Q: What is the target?

A: It is uS17, a protein of the small ribosomal subunit, from Acaryochloris marina.

Q: Here is the target sequence: MAIKERIGVVVSDKMDKTVVVAVSNRVPHKKYGKIVGQTRRYKAHDEENACHVGDRVRIRESRPLSRTKRWAVTDVLVAANRP

The starting binder is a nanobody: QVQLVESGGGLVQPGGSLRLSCAASGFPFDRYIMNWVRQPPGKGLEWVSAITAKGGKTYYADSVEGRFTIIRDNDKKMVYLQMTSLKTEDTAVYYCARVFAGLRPDFRTRAVPEGQGTQVTVSS

Co-folded model of the target and the binder:
Amino acid sequence: MAIKERIGVVVSDKMDKTVVVAVSNRVPHKKYGKIVGQTRRYKAHDEENACHVGDRVRIRESRPLSRTKRWAVTDVLVAANRP
Amino acid sequence: QVQLVESGGGLVQPGGSLRLSCAASGFPFDRYIMNWVRQPPGKGLEWVSAITAKGGKTYYADSVEGRFTIIRDNDKKMVYLQMTSLKTEDTAVYYCARVFAGLRPDFRTRAVPEGQGTQVTVSS
């Protein structure tokens, strides 16, 4: 499979049909070789506004939906507790 | 841990009726479009019907529209397919399938079986 996937946590669900997903990785620092934490934020499409802040989700690379939206949410793996 | 368990299949005569059930567990059911797909003998999967996560909209393949009704119960985490006016070409193994609601435009191609299915045989 050539399609890229990431797993992360929804950190914003305030936009219509769009969530921001934080994906954390541990990577070697290029210059020093130490393992460091790296968090990237992705805008991902959510057609029905079905994701909520705190959900653990899978996102998959999709065709560009806008200048900054190249990902779509494909699954909610763990739903956050909600009031 | 995701489970989709289909039931309610059987042998019926043409013109008959059946109601299929799908019991879901292990995922946030109310966040998913639920689908029925079927596999006729010796053929590939054919999409049949879908219902949105909140139940507000239903979709049907042309071959079943007017005869089949998809229903969901989010409290019981159940999906049903009410089939009427059954034809011999409806003979297949029927599966339910889930697609995250955020993928609504693509749900037909993304709906794949996760359970064992239930056999429906329409024969004289």

Where does it sit?

A: Numbering each chain sequentially, the site centres on the target strand from A72 to V78 and a neighbouring acidic loop carrying D46, E47 and E48. The nanobody reaches it with its first and third binding loops, CDR1 and CDR3. All structures and binding effects here are computed, and only experiments could confirm them.

Q: Would you keep the binder's A101K variant or drop it?

A: Drop it; predicted binding suffers. In the parent, meaning the best design so far, A101 of CDR3 rests against target E48. Lysine might seem a good match for that acid, but the variant has no reliable placement, so its long side chain may not fit.

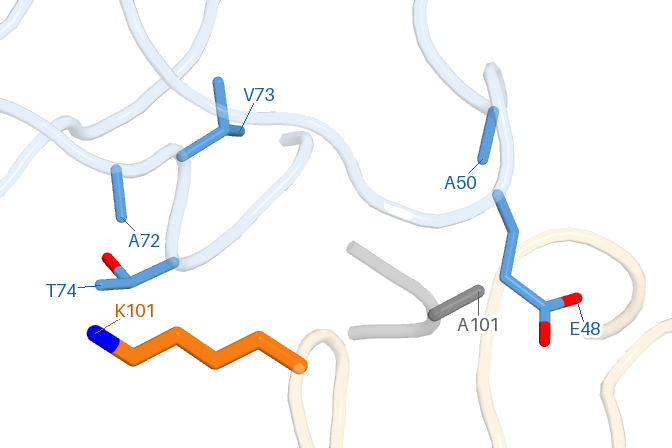
A101K laid onto the parent's pose, with the old side chain gray, the new one orange, and target residues including E48 and T74 blue. Only one of the repeated predictions is pictured each time, with dashes for its possible hydrogen bonds; the text follows the consensus of the predictions, so the two can differ.

Q: True or false: F100S would outperform the parent.

A: False, it is predicted to underperform. Binder F100 lies between the target's loop (D46, A50, C51) and strand (V73 to V76). Serine probably leaves that space unfilled, and no convincing complex emerges.

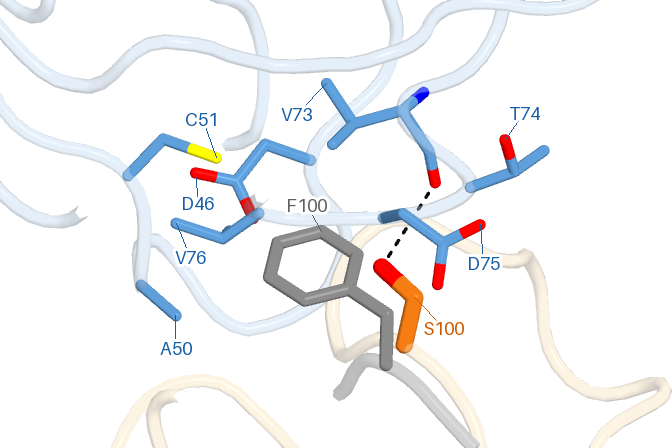
F100S with target residues including A50, C51 and V73.

Q: Is it true that G102L would leave binding unaffected?

A: No, predicted binding drops. Binder G102 hydrogen-bonds to target E47, backbone to backbone. Such a close approach may leave no room for leucine, whose variant cannot be placed with confidence.

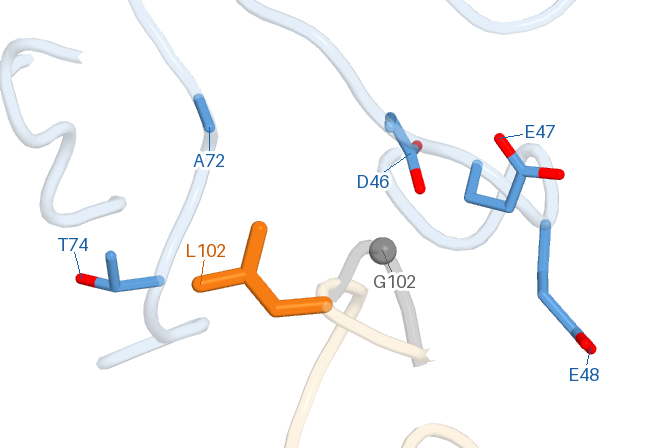
G102L laid onto the parent's pose, near target D46, E47 and E48.

Q: Tag P28F/R31N/F100K as better, worse or a tie.

A: Worse, by prediction. In the parent, P28 touches target V76 and A79, while R31 contacts target A50 and H52 and forms a salt bridge with D55. The variant's position is uncertain. Putting a charge in place of the binder's F100 ring is a plausible cause, but the mutations are not separated.

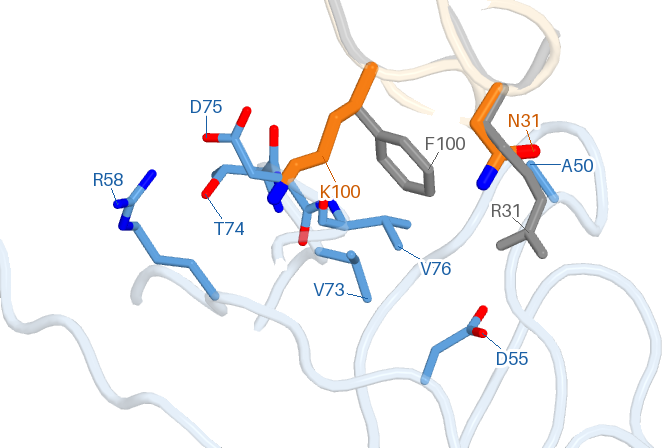
F100K and R31N laid onto the parent's pose, near target A50, D55 and V76.

Q: With G102H, does the binder become less sticky toward the target?

A: Yes, it is expected to be less sticky. No dependable arrangement replaces the one with glycine bonded to target E47. Histidine is more polar than leucine yet also loses, which points to size or backbone shape.

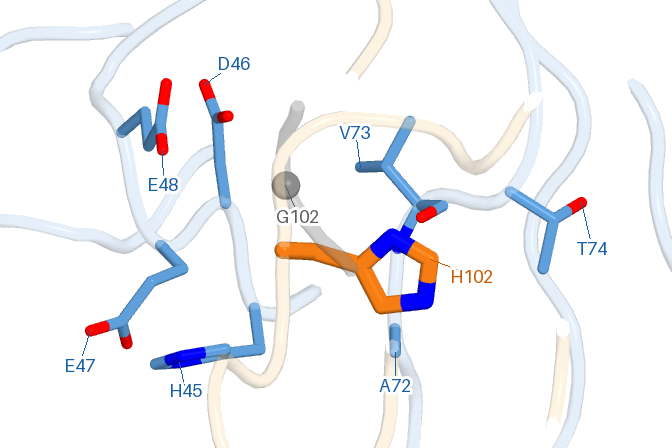
G102H with target residues including H45, D46 and E47.

Q: Predict the effect of R98G/F100D on complex formation.

A: It is predicted to be disfavoured. Binder R98, at the base of CDR3, pairs with target D75. This variant removes that salt bridge and swaps the F100 ring for an acid near target D46 and D75. Either mutation could explain why it finds no settled position.

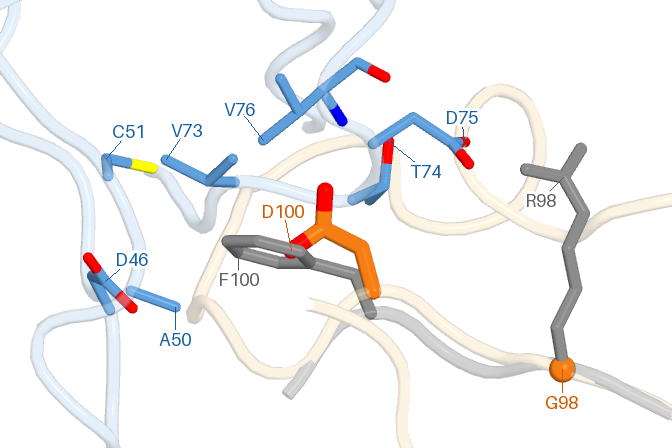
R98G/F100D laid onto the parent's pose, near target D46, V73 and D75.

Q: Would you keep A101T or drop it?

A: Keep it; predicted binding improves, and it becomes the parent. Threonine leans on target E48 just as alanine does, so the contacts alone do not explain the gain. A compact polar group may fit where lysine's long chain does not.

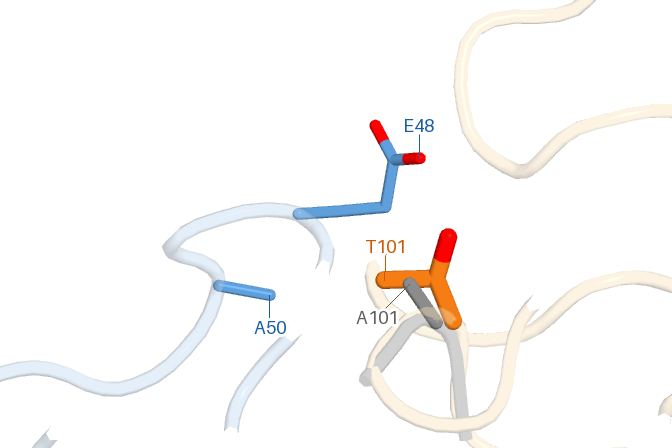
A101T beside target E48 and A50.

Q: True or false: Y32S/G102Y/R104K would outperform the parent.

A: False, it is predicted to underperform, with no trustworthy placement. The parent's Y32 hydrogen-bonds to target D75 and the V76 backbone, and its R104 pairs with target E48. Earlier rounds make the loss of binder G102 a suspect, though any of these mutations could contribute.

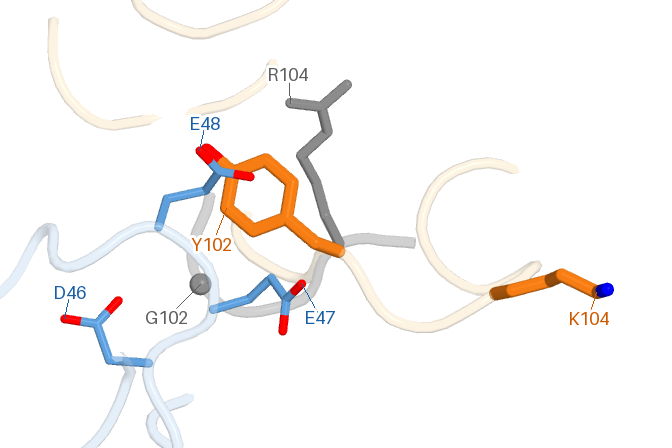
G102Y and R104K laid onto the parent's pose, near target D46, E47 and E48.

Q: Is it true that R31I/R104L/R110W would leave binding unaffected?

A: No, predicted binding rises, and all three carry forward. Binder position 31 trades its bonds to target D55 and the A50 backbone for packing against A50 and V76. Binder L104 gives up the salt bridge to target E48 but lies against E47 and E48. Binder W110 replaces a positive charge near target R60 with a ring touching R60 and T74. Added nonpolar contact and relieved repulsion may both help, but no single mutation can take the credit.

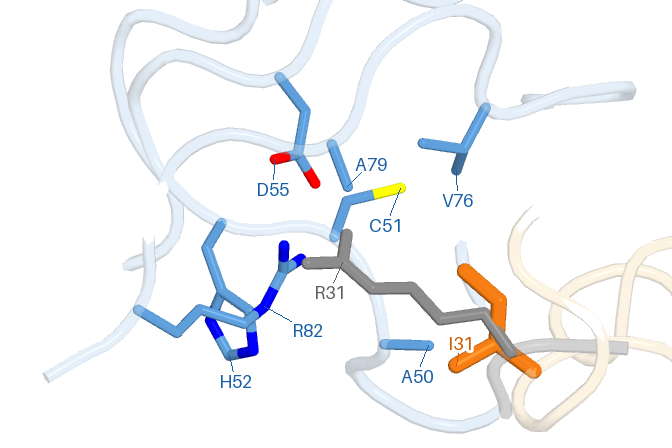
R31I with target residues including A50, D55 and V76.

Q: Tag G102L on this parent as better, worse or a tie.

A: Worse, by a large computed margin. Glycine still holds the backbone of target E47, and leucine again leaves the complex ill-defined. The gains elsewhere do not rescue it.

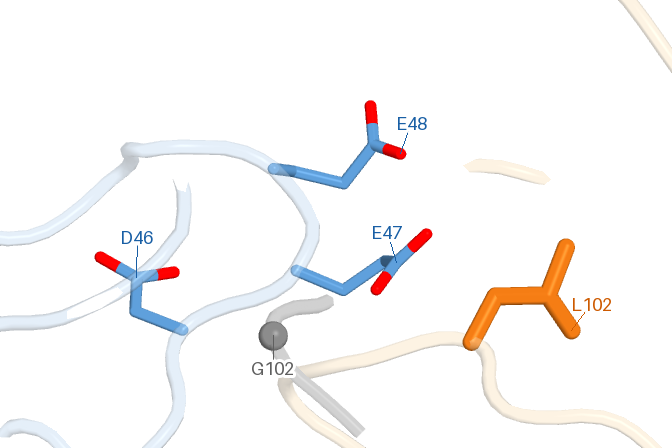
G102L laid onto the parent's pose, beside target D46, E47 and E48.

Q: With G102D, does the binder become less sticky?

A: Yes, far less sticky in the prediction, with no clear binding position. Aspartate adds a side chain where glycine meets the target's E47 backbone, and the acidic loop may also repel its charge.

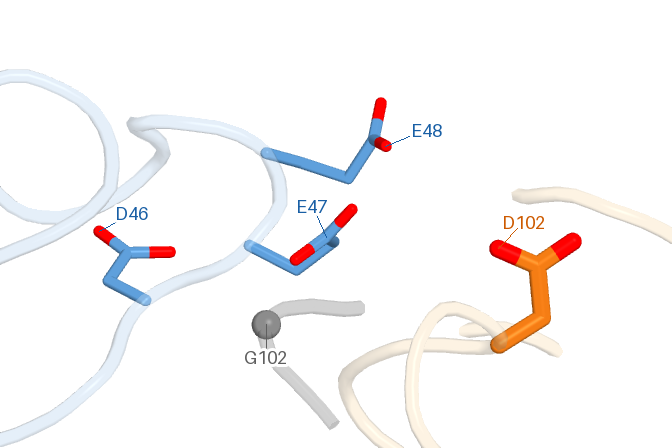
G102D laid onto the parent's pose, beside target D46, E47 and E48.

Q: Predict the effect of P105R on complex formation.

A: It is predicted to be favoured, so R105 joins the parent. Proline has no lasting contact with the target, whereas arginine reaches target E47. A positive charge plausibly suits the acidic loop, although no salt bridge appears and the target's positive R63 is close by.

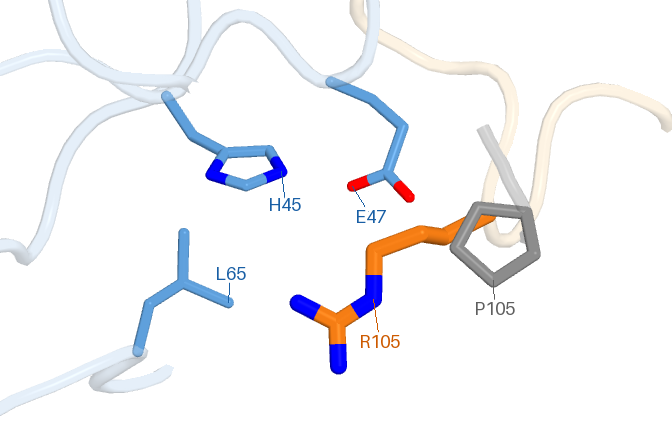
P105R with target H45, E47 and L65.

Q: Would you keep L104D or drop it?

A: Drop it; predicted binding suffers greatly. Binder L104 lies along target E47 and E48, whose side chains offer nonpolar stems as well as charged tips. Aspartate probably covers the stems poorly and repels the tips, and the variant has no credible placement.

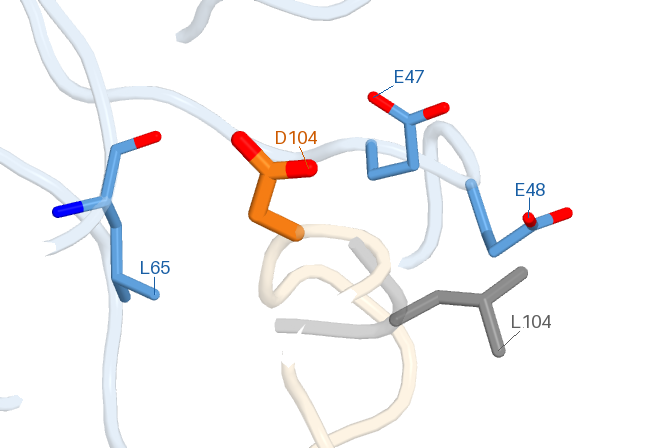
L104D with target E47, E48 and L65.

Q: True or false: P28Y/G55E would outperform the parent.

A: True, it is predicted to outperform it, and both mutations stay. Binder P28 only grazes target V76 and A79, while tyrosine settles against V76, V78 and A79 and hydrogen-bonds to the A79 backbone. Binder position 55, in CDR2, makes no consistent contact before or after. Tyrosine is thus the likelier contributor, though this round does not isolate it.

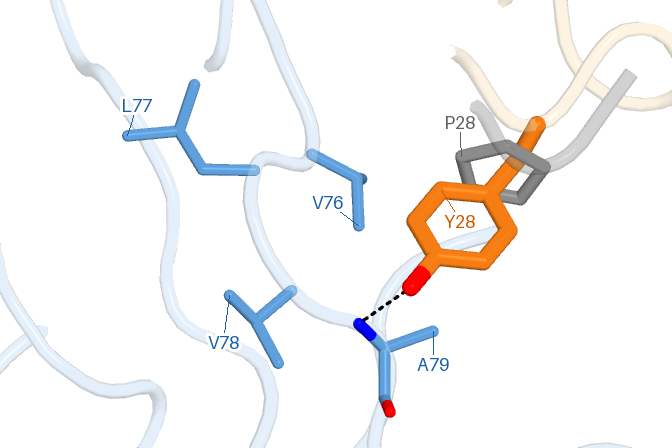
P28Y with target V76, L77, V78 and A79.

Q: Is it true that G102A would leave binding unaffected?

A: No, predicted binding drops sharply. Alanine keeps the backbone bond to target E47 and adds contact with D46, and binder R105 regains a contact with target E47 that has lapsed in the parent. These contacts do not explain the loss. Perhaps CDR3 needs a backbone shape or closeness that only glycine comfortably allows.

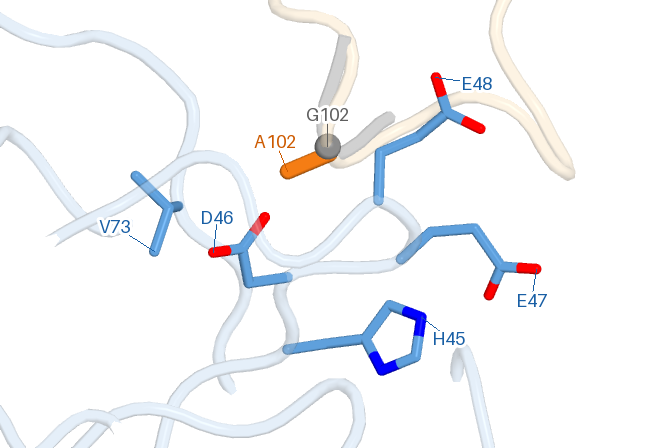
G102A with target residues including D46, E47 and E48.

Q: Tag Y32V as better, worse or a tie.

A: Worse, according to the prediction. Binder Y32 hydrogen-bonds to target D75 and the V76 backbone. Valine is shorter, lacks the hydroxyl and keeps no regular contact with the target, which likely accounts for the decline.

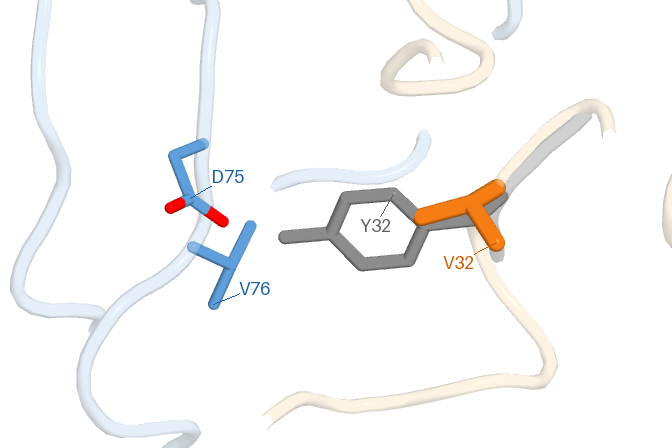
Y32V beside target D75 and V76.

Q: With Y28P/T101A/L104G, does the binder become less sticky?

A: Yes, it is expected to be much less sticky. Binder P28 still touches target V76 and A79 but loses V78 and the backbone bond. The parent's T101 now hydrogen-bonds to target E48, which alanine only skims. Binder G104 just brushes target E47, where leucine covers both E47 and E48. The losses probably add up, in unknown shares.

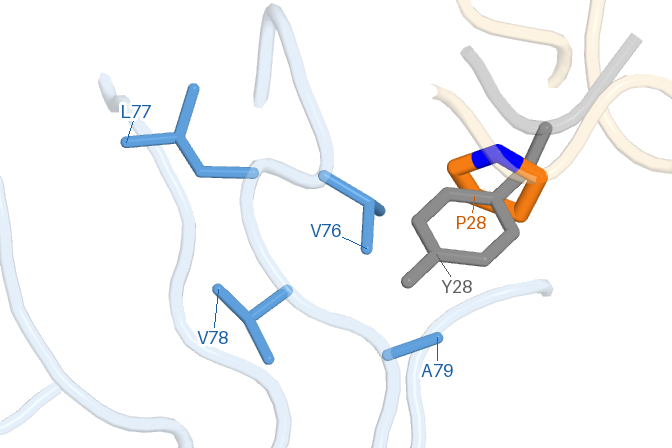
Y28P with target V76, L77, V78 and A79.

Q: Predict the effect of Y28D/R98Q on complex formation.

A: It is predicted to be strongly disfavoured. Binder D28 loses tyrosine's hold on the nonpolar end of the target strand, keeping only a faint touch on A79. Binder Q98 is neutral and hardly reaches target D75, so the salt bridge goes too. Both losses may matter.

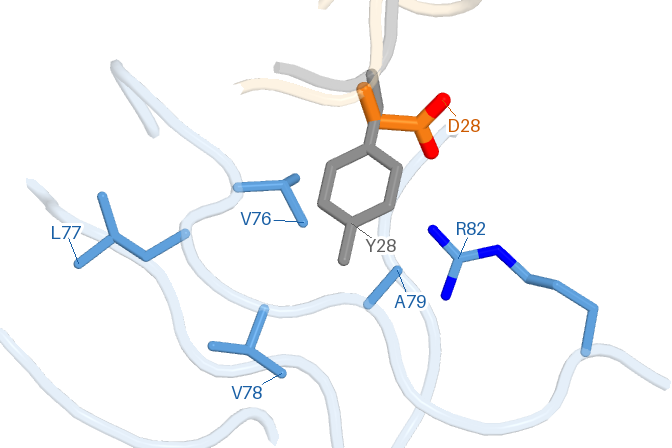
Y28D with target residues including V76, V78 and A79.

Q: Would you keep I31V or drop it?

A: Drop it; predicted binding suffers. In this parent I31 rests on target V76, whereas valine touches A50 instead. Being one carbon shorter may cost it the reach to the strand.

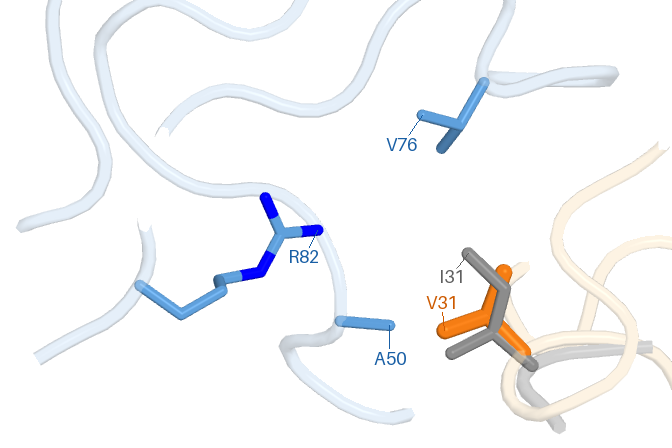
I31V with target A50, V76 and R82.

Q: Which design is best overall?

A: The one carrying P28Y/R31I/G55E/A101T/R104L/P105R/R110W. It is predicted to bind far better than the start, with moderate confidence in its modelled interface.

Its sequence is: QVQLVESGGGLVQPGGSLRLSCAASGFYFDIYIMNWVRQPPGKGLEWVSAITAKEGKTYYADSVEGRFTIIRDNDKKMVYLQMTSLKTEDTAVYYCARVFTGLLRDFRTWAVPEGQGTQVTVSS

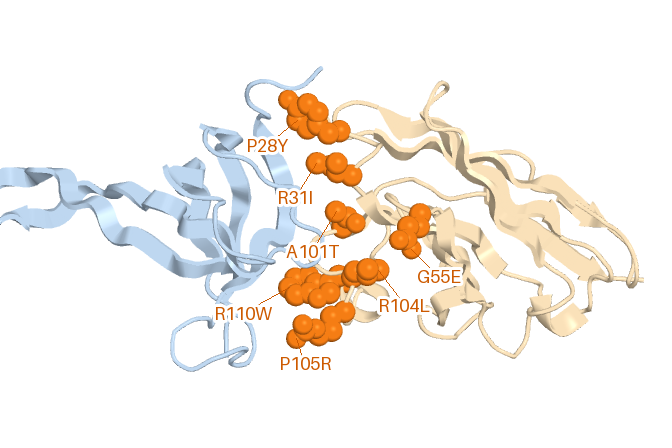
The whole final complex, with the target pale blue, the binder pale orange and side chains that differ from the start as orange spheres.

Q: What does this target want from a binder?

A: Along the target strand, the predictions favour aromatic and nonpolar packing supported by polar bonds. The binder's F100 fills the space between strand and loop, its Y28 covers target V76, V78 and A79, and its I31 reaches V76. Binder Y32 and R98 meet target D75 with a hydroxyl and a positive charge. Binder L103 and W110 lie on target T74, with the tryptophan also against target R60. Several of these preferences rest on combined mutations, and L103 is never varied.

At the acidic loop, they favour glycine at binder position 102 above all, with a compact threonine at 101 and leucine at 104. Arginine at 105 also helps, though its contact does not persist in the final model. They argue against even a small side chain at 102, lysine at 101, acids facing that loop, and shrinking the side chains at 31, 32 or 100.